# Designing a nanobody against CHCHD7

The target was coiled-coil-helix-coiled-coil-helix domain-containing protein 7 (CHCHD7) from Cucujiformia, possibly a single domain of it.

Target sequence: MLNNEASVKKQKMHDREAEEKNPCLKESNLTSKCFNDNDFDKSKCTVEIENYKLCKSFWFEVQKDRRRRGIKPFMPVLEERDSIKKEFFKKVHG

The binder was a 122-residue nanobody, numbered sequentially rather than by an antibody scheme.

Starting sequence: EVQLQASGGGFVQPGGSLRLSCAASGSISRFIMMGWFRQAPGKEREFVSAIDTQGGSDSYYADSVKGRFTISRDNSKNTVYLQMNSLRAEDTATYYCAPLSPSAGRPLESYWGQGTQVTVSS

Computed backbone of the complex, before any changes:
């Protein structure tokens, strides 16, 4: 059905726009799901909360470094983000 | 709250194999990444391997274990495994599992379980 196909395409475009704005969208969604599943009891969602905090801190530091070095855009585009994460993972763990 | 329990350690001769298990008290799909770390007496805890637990299949290994160790998961059993082959004396350590931030590359420190001892000696 054409309406179903158009609805799927519109949702995919919105998902991509949300990812572009928030590099921690997956972590944020997992946190929200955990809150909804547990009557907003934060003590049952500490894994999701800490994961989200670490993600936000990481991308904040990436933006600071790029701003200091004059590399635009300061928030890396979606296509660069996986390679940036992998490179830092190797630096941390060798 | 979720708890992680590492098991499967033991005594083995050089060249031998062991399979470690990390069982979670809840669904591992709530994590994005799970990993193994190890600590020998008098040394700092070091990274061994990590695996995406949320739908990807990406696996990561420290250079010292590449080609010898294989990480895997079974989400239906809420368990991550570490198959350790061609074991060496240098692999002797307590092995721990923990969730990892894939962006920061850091373990979530609050979730270290008890480790499992691996001893490789002739």
């Amino acid at each position: 059905m054409l309406n179903n196909e158009a609805s799927v395409k519109k949702q995919k475009m919105h998902d991509r726009e949300a990812e572009e704005k928030n590099p921690c969208l997956k972590e944020s969604n997992l946190t929200s799901k955990c809150f909804n599943d547990n009557d907003f009891d934060k003590s049952k969602c500490t894994v999701e909360i800490e994961n989200y905090k670490l993600c936000k801190s990481f991308w904040f530091e990436v933006q600071k470094d790029r701003r200091r070095r004059g590399i635009k855009p300061f928030m890396p585009v979606l296509e660069e983000r996986d390679s940036i994460k992998k490179e830092f993972f190797k630096k941390v763990h060798g | 709250e979720v708890q992680l329990q590492a098991s499967g350690g033991g005594f083995v001769q050089p060249g031998g194999s062991l399979r470690l298990s990390c069982a979670a008290s809840g669904s591992i799909s709530r994590f994005i990444m799970m990993g193994w770390f190890r600590q020998a007496p008098g040394k700092e805890r070091e990274f061994v391997s990590a695996i995406d637990t949320q739908g990807g299949s990406d696996s990561y290994y420290a250079d010292s274990v590449k080609g010898r160790f294989t990480i895997s998961r079974d989400n239906s059993k809420n368990t991550v495994y570490l198959q350790m082959n061609s074991l060496r004396a240098e692999d002797t350590a307590t092995y721990y599992c923990a969730p990892l931030s894939p962006s920061a590359g850091r373990p979530l420190e609050s979730y270290w379980g008890q480790g499992t001892q691996v001893t490789v000696s002739s």

The site was almost entirely helical, mixing the target's hydrophobic V47, L54, F58 and F89 with charged residues such as E27, E48, E50 and K85. The nanobody met it through all three CDR loops and part of its framework. All structures and binding effects here are model predictions, and experiments might show otherwise.

## Trial 1: A104G

The predicted effect of A104G, in CDR3, was positive. Alanine had only grazed target L54 and F58, and glycine grazed F58 and V92. Elsewhere, binder Q54 gained packing against target K26, and binder L108 against target N51. Removing the methyl group may have let the loop settle more comfortably. This variant became the working design.

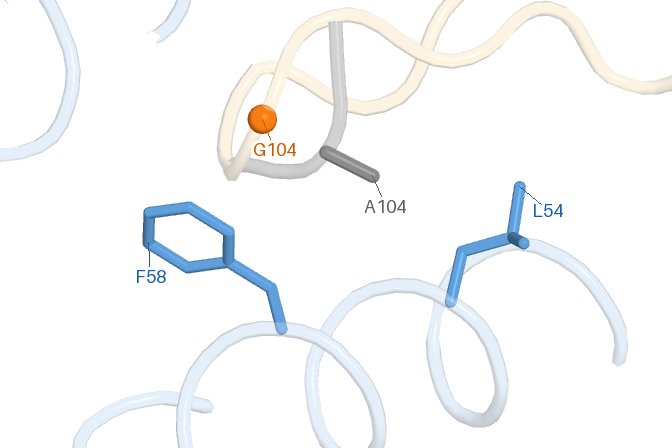
A104G near target L54 and F58, with the old side chain gray, the new one orange and target residues blue. Each close-up shows one of several predicted models, with close polar atoms joined by dashes; some don't hold up in repeat predictions, and the text doesn't count them.

## Trial 2: I32V

I32V, in CDR1, was expected to reduce affinity. Isoleucine had packed against target K26, E27 and L30, whereas valine, one carbon smaller, only brushed K26, L30 and N51. It probably lacked the reach to fill this space, and isoleucine stayed.

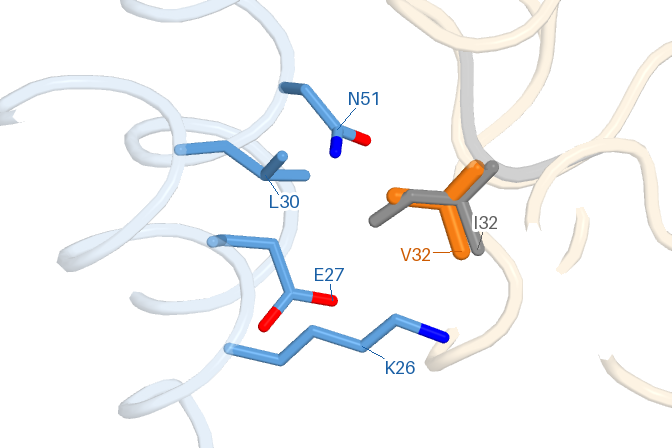
I32V with target K26, E27, L30 and N51.

## Trial 3: R30Q

The CDR1 replacement R30Q was computed to be unfavorable. Arginine had hydrogen-bonded to the backbone of target K44, packed against V47 and formed a salt bridge with E48. Glutamine managed only a hydrogen bond to E48, apparently a poor substitute for a long, positively charged side chain. Arginine was retained.

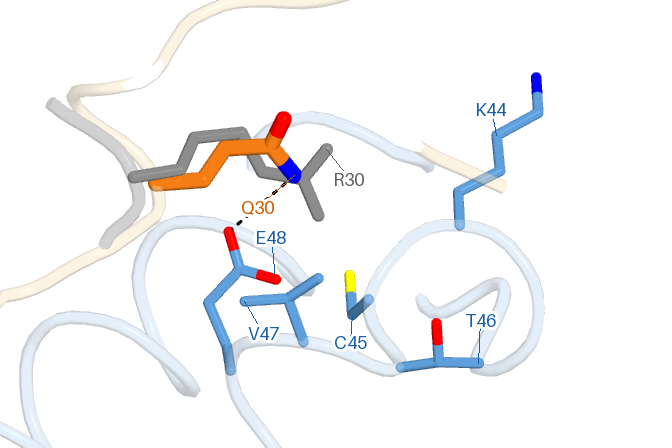
R30Q beside target K44, V47 and E48.

## Trial 4: D58I

D58I, in CDR2, was inferior by the score and was dropped. Aspartate had been in marginal contact with target K86, and isoleucine found no steady partner. So faint a contact explains little, though an acid may suit the neighborhood of a lysine better than a hydrocarbon does.

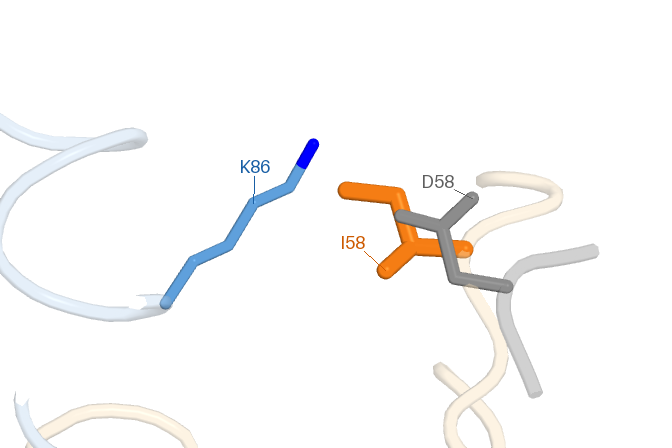
D58I near target K86.

## Trial 5: L108M

In CDR3, L108M left predicted binding essentially unchanged. Leucine had packed against target V47, E50, N51 and L54, and methionine kept only E50 and N51. Binder Y111 also lost its hydrogen bond to the target's V47 backbone. The position seemed to tolerate another hydrophobic shape, but leucine remained.

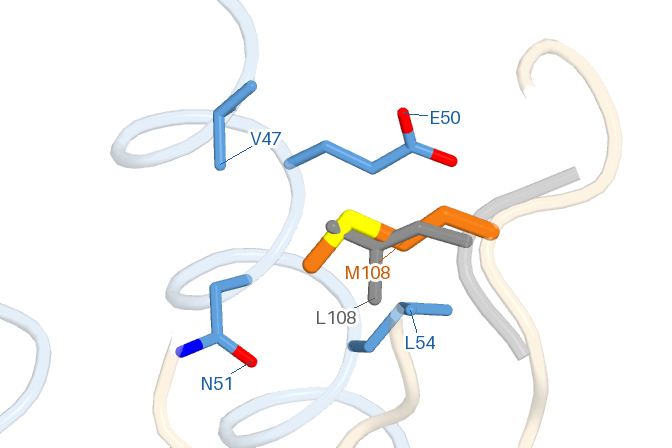
L108M among target V47, E50, N51 and L54.

## Trial 6: L100K

L100K, also in CDR3, was predicted to diminish binding sharply. Leucine had rested against target F89, and the lysine variant could not be placed reliably on the target. Burying a charge beside an aromatic ring, without an acidic partner, was a plausible cause. The replacement was discarded.

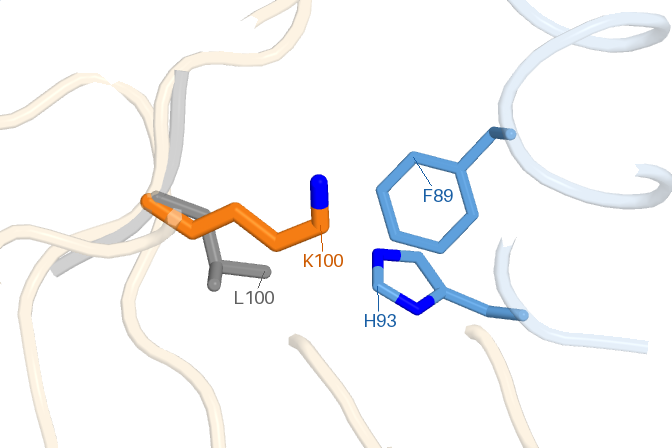
L100K, overlaid on the earlier design's pose, with target F89 and H93.

## Trial 7: S103D

The predicted effect of the CDR3 replacement S103D was negative. Serine had packed against target C55 and F58 and hydrogen-bonded to W59, while aspartate lay against F58 and F88. Binder P102 gained contacts, but binder M33 and L100 lost their packing with target F89. A carboxylate probably fitted this aromatic patch poorly, and serine stayed.

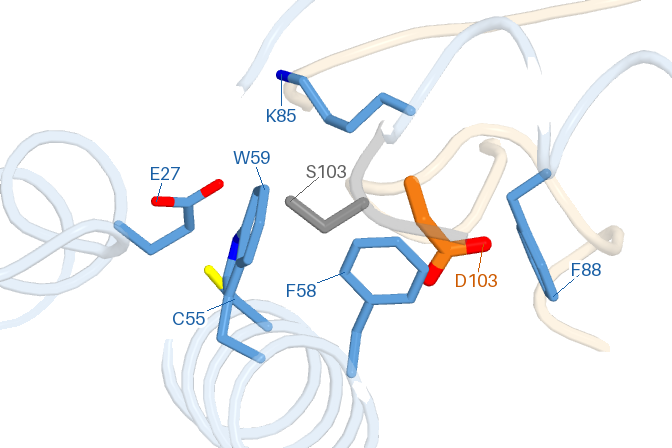
S103D with target C55, F58, W59 and F88.

## Trial 8: S101P+L108I+Y111S

Together, the CDR3 replacements S101P+L108I+Y111S were computed to be strongly unfavorable, and none was kept. Previously, binder S101 had touched target L54, binder L108 had covered the neighboring helix face, and binder Y111 had hydrogen-bonded to target T46 and V47. The variant yielded no trustworthy pose. Proline may have distorted the loop, or serine may have left a gap, but this trial could not separate the causes.

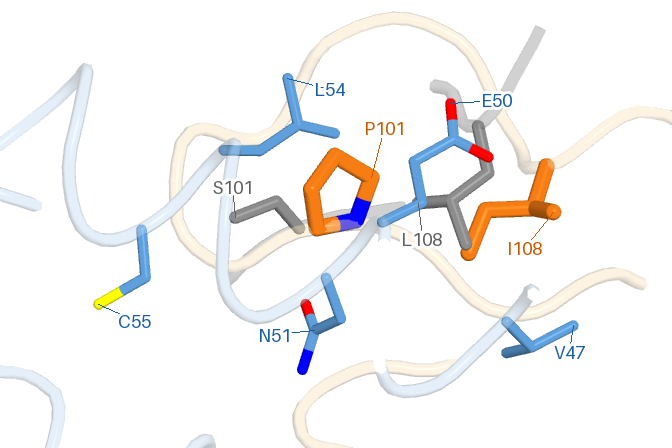
S101P and L108I with target V47, E50, N51, L54 and C55.

## Trial 9: P102Y

P102Y, in CDR3, was expected to reduce affinity. Proline had scarcely reached target E27 and K85, whereas tyrosine packed against K85. Binder Q54 and L108, however, lost their respective contacts with target K26 and N51. Proline, which was retained, may have served mainly to shape the loop.

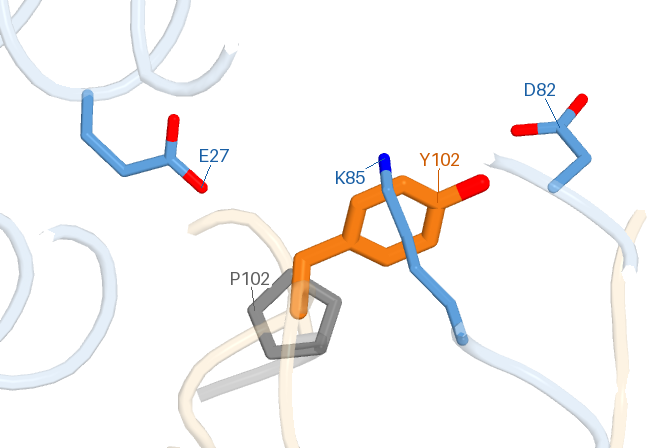
P102Y near target E27, D82 and K85.

## Trial 10: L108I

Alone, L108I made no appreciable difference to predicted binding. Like methionine, isoleucine kept target E50 and N51 but gave up V47 and L54. Binder E1 and Y111 also lost hydrogen bonds to target T46. This replacement was therefore unlikely to explain trial 8 by itself. The working design kept leucine.

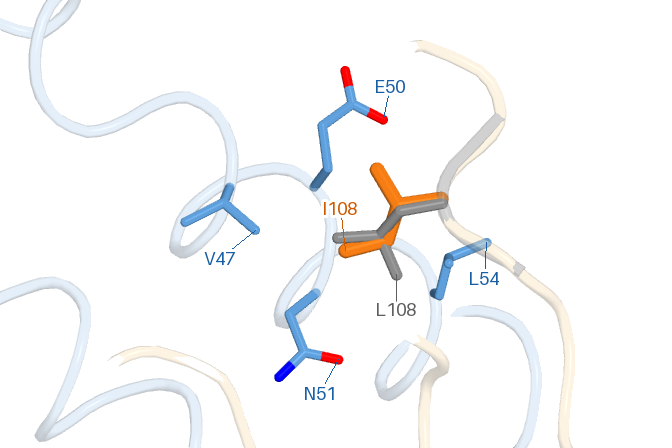
L108I among target V47, E50, N51 and L54.

## Trial 11: R30I

R30I was predicted to diminish binding. Isoleucine only skimmed target L30, V47 and E48, and could reproduce neither the salt bridge nor the backbone hydrogen bond. Hydrophobic bulk apparently could not stand in for these polar interactions, so arginine stayed.

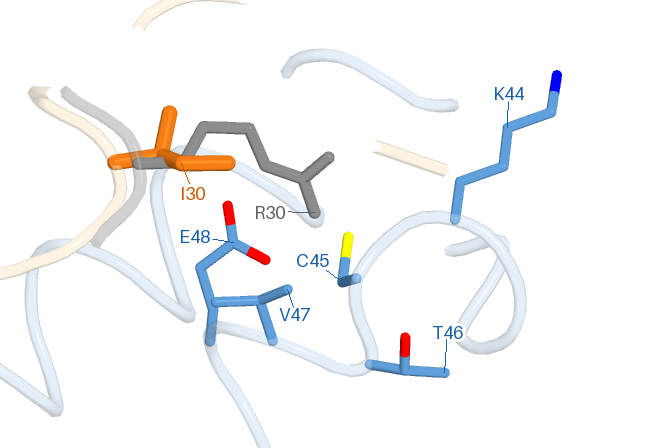
R30I beside target K44, V47 and E48.

## Trial 12: G104N

By the score, G104N was inferior to the working design. Asparagine packed against target F58, which glycine had merely grazed, but both contacts gained in trial 1 disappeared. With alanine also behind glycine, the position seemed to favor flexibility or minimal bulk. Glycine was kept.

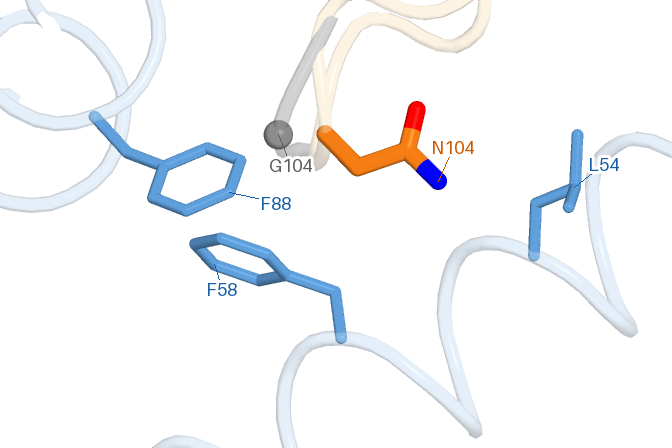
G104N with target L54, F58 and F88.

## Trial 13: I32L

I32L was expected to enhance affinity. Leucine packed against target E27 and N51, in place of isoleucine's K26, E27 and L30. Several contacts elsewhere lapsed, so the gain did not come from a more extensive set of contacts. Leucine branches farther from the backbone than isoleucine or valine, which may have suited the approach to N51. It entered the working design.

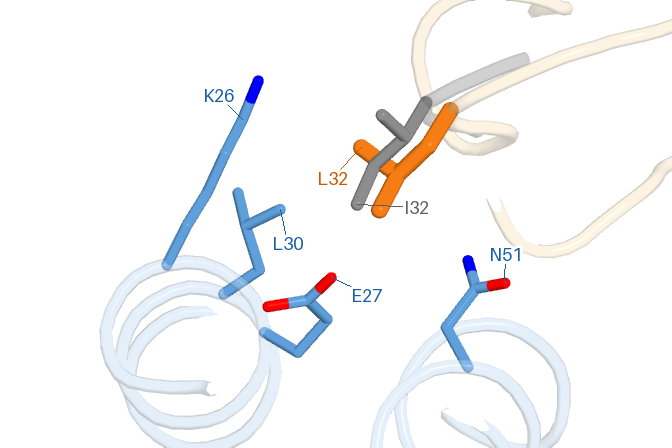
I32L with target K26, E27, L30 and N51.

## Trial 14: R30D

R30D had a strongly negative predicted effect and was rejected. No dependable pose was found. Aspartate would have put a negative charge where arginine had paired with target E48, and the likely repulsion would explain why it fared worse than the neutral replacements.

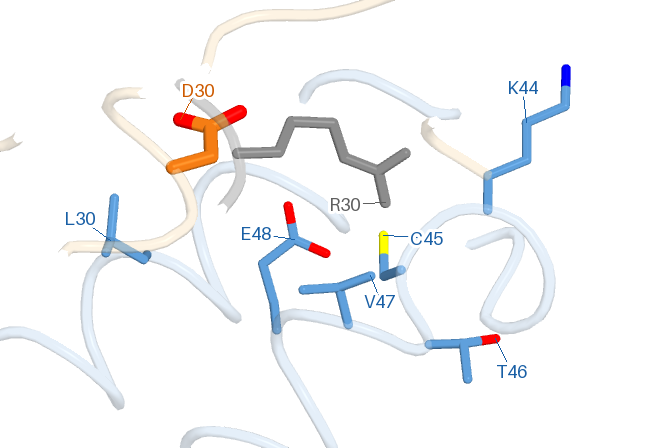
R30D beside target K44, V47 and E48.

## Trial 15: S101H+S103A+Y111F

The combination S101H+S103A+Y111F was predicted to boost binding. Where binder S101 had touched only target L54, histidine hydrogen-bonded to E27 and packed against E27, N51, L54 and C55. Binder A103 lay against target F58 and K85, instead of serine's C55 and F58. Binder F111 gave up tyrosine's hydrogen bonds but packed against target T46, V47 and E50.

Binder E1 also gained contacts with target T46, and binder R106 with target L54. Histidine's polar ring plausibly filled unused space, although no single replacement could be credited. All three were carried forward.

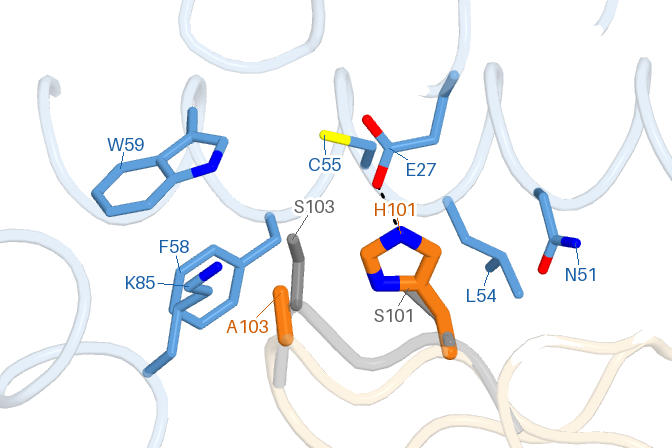
S101H and S103A with target E27, N51, L54, C55, F58 and K85.

## Trial 16: P102I

P102I was computed to be highly unfavorable. Both residues made only glancing contact with target K85 and F89, so local contacts did not explain the result. Elsewhere, binder D58 gained a salt bridge with target K86, while binder S110 lost a hydrogen bond to target E50. As with tyrosine, losing proline's backbone restraint may have mattered, and proline stayed.

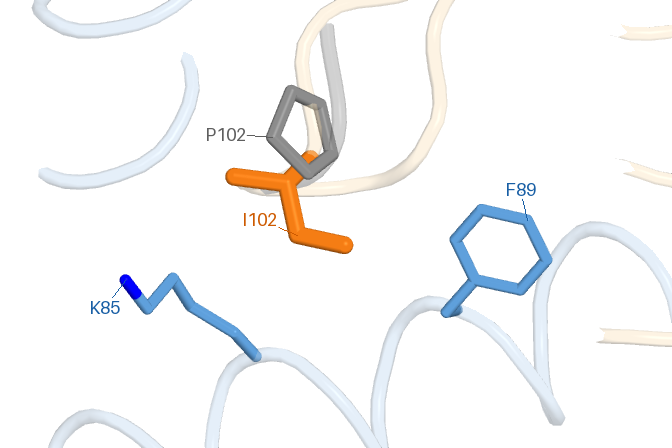
P102I near target K85 and F89.

## Trial 17: F111M

F111M left expected affinity about the same. Methionine kept the packing against target V47 but lost T46 and E50, suggesting that hydrophobic cover of V47 was sufficient here. Phenylalanine was retained.

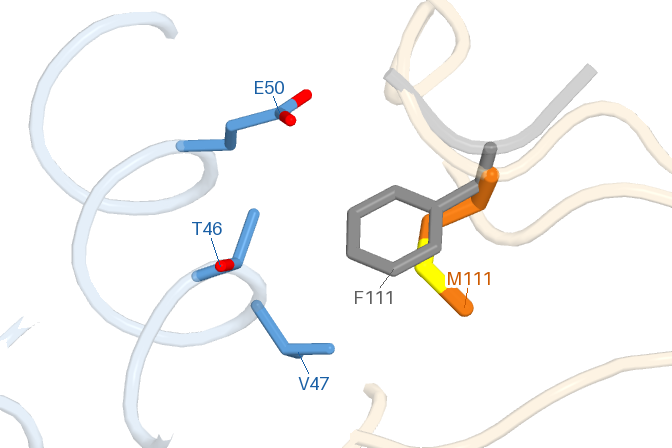
F111M with target T46, V47 and E50.

## The final design

The best design came from trial 15 and carried I32L+S101H+S103A+A104G+Y111F. It was far superior to the start by the score, and its interface was predicted with confidence.

Final sequence: EVQLQASGGGFVQPGGSLRLSCAASGSISRFLMMGWFRQAPGKEREFVSAIDTQGGSDSYYADSVKGRFTISRDNSKNTVYLQMNSLRAEDTATYYCAPLHPAGGRPLESFWGQGTQVTVSS

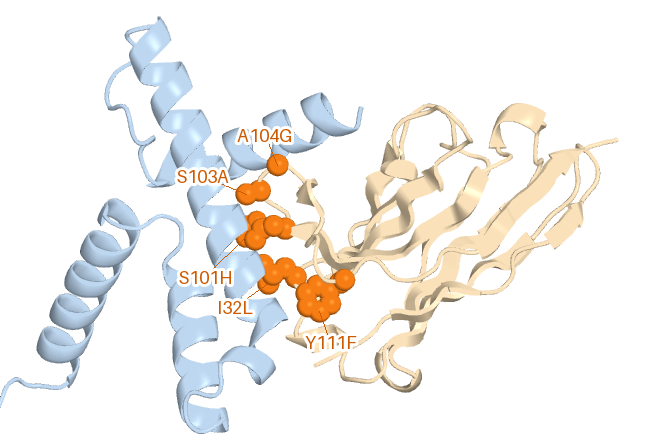
The final complex, with the target pale blue, the binder pale orange and side chains that differ from the start as orange spheres.

## What this target wants from a binder

The predictions favored a long, positive side chain at binder position 30, where arginine engaged target E48 and the K44 backbone. Nearby, at binder position 32, they preferred leucine against target N51.

They also favored hydrophobic cover for two regions. Binder F31, L108 and F111 covered the helix face around target V47, with methionine tolerated at 108 or 111 and isoleucine at 108. Binder M33, F47 and Y60 gathered around target F89, where leucine at binder position 100 was much preferred to lysine.

In the middle of CDR3, the favored pattern was histidine at 101, reaching target E27 and L54, then proline, alanine and glycine, keeping the loop compact beside target F58. The evidence for H101 and A103 came only from their combination with F111.

The predictions argued against neutralizing or reversing the charge at binder position 30, shortening 32, making 58 hydrophobic, putting charges at 100 or 103, replacing P102, or adding a side chain at 104.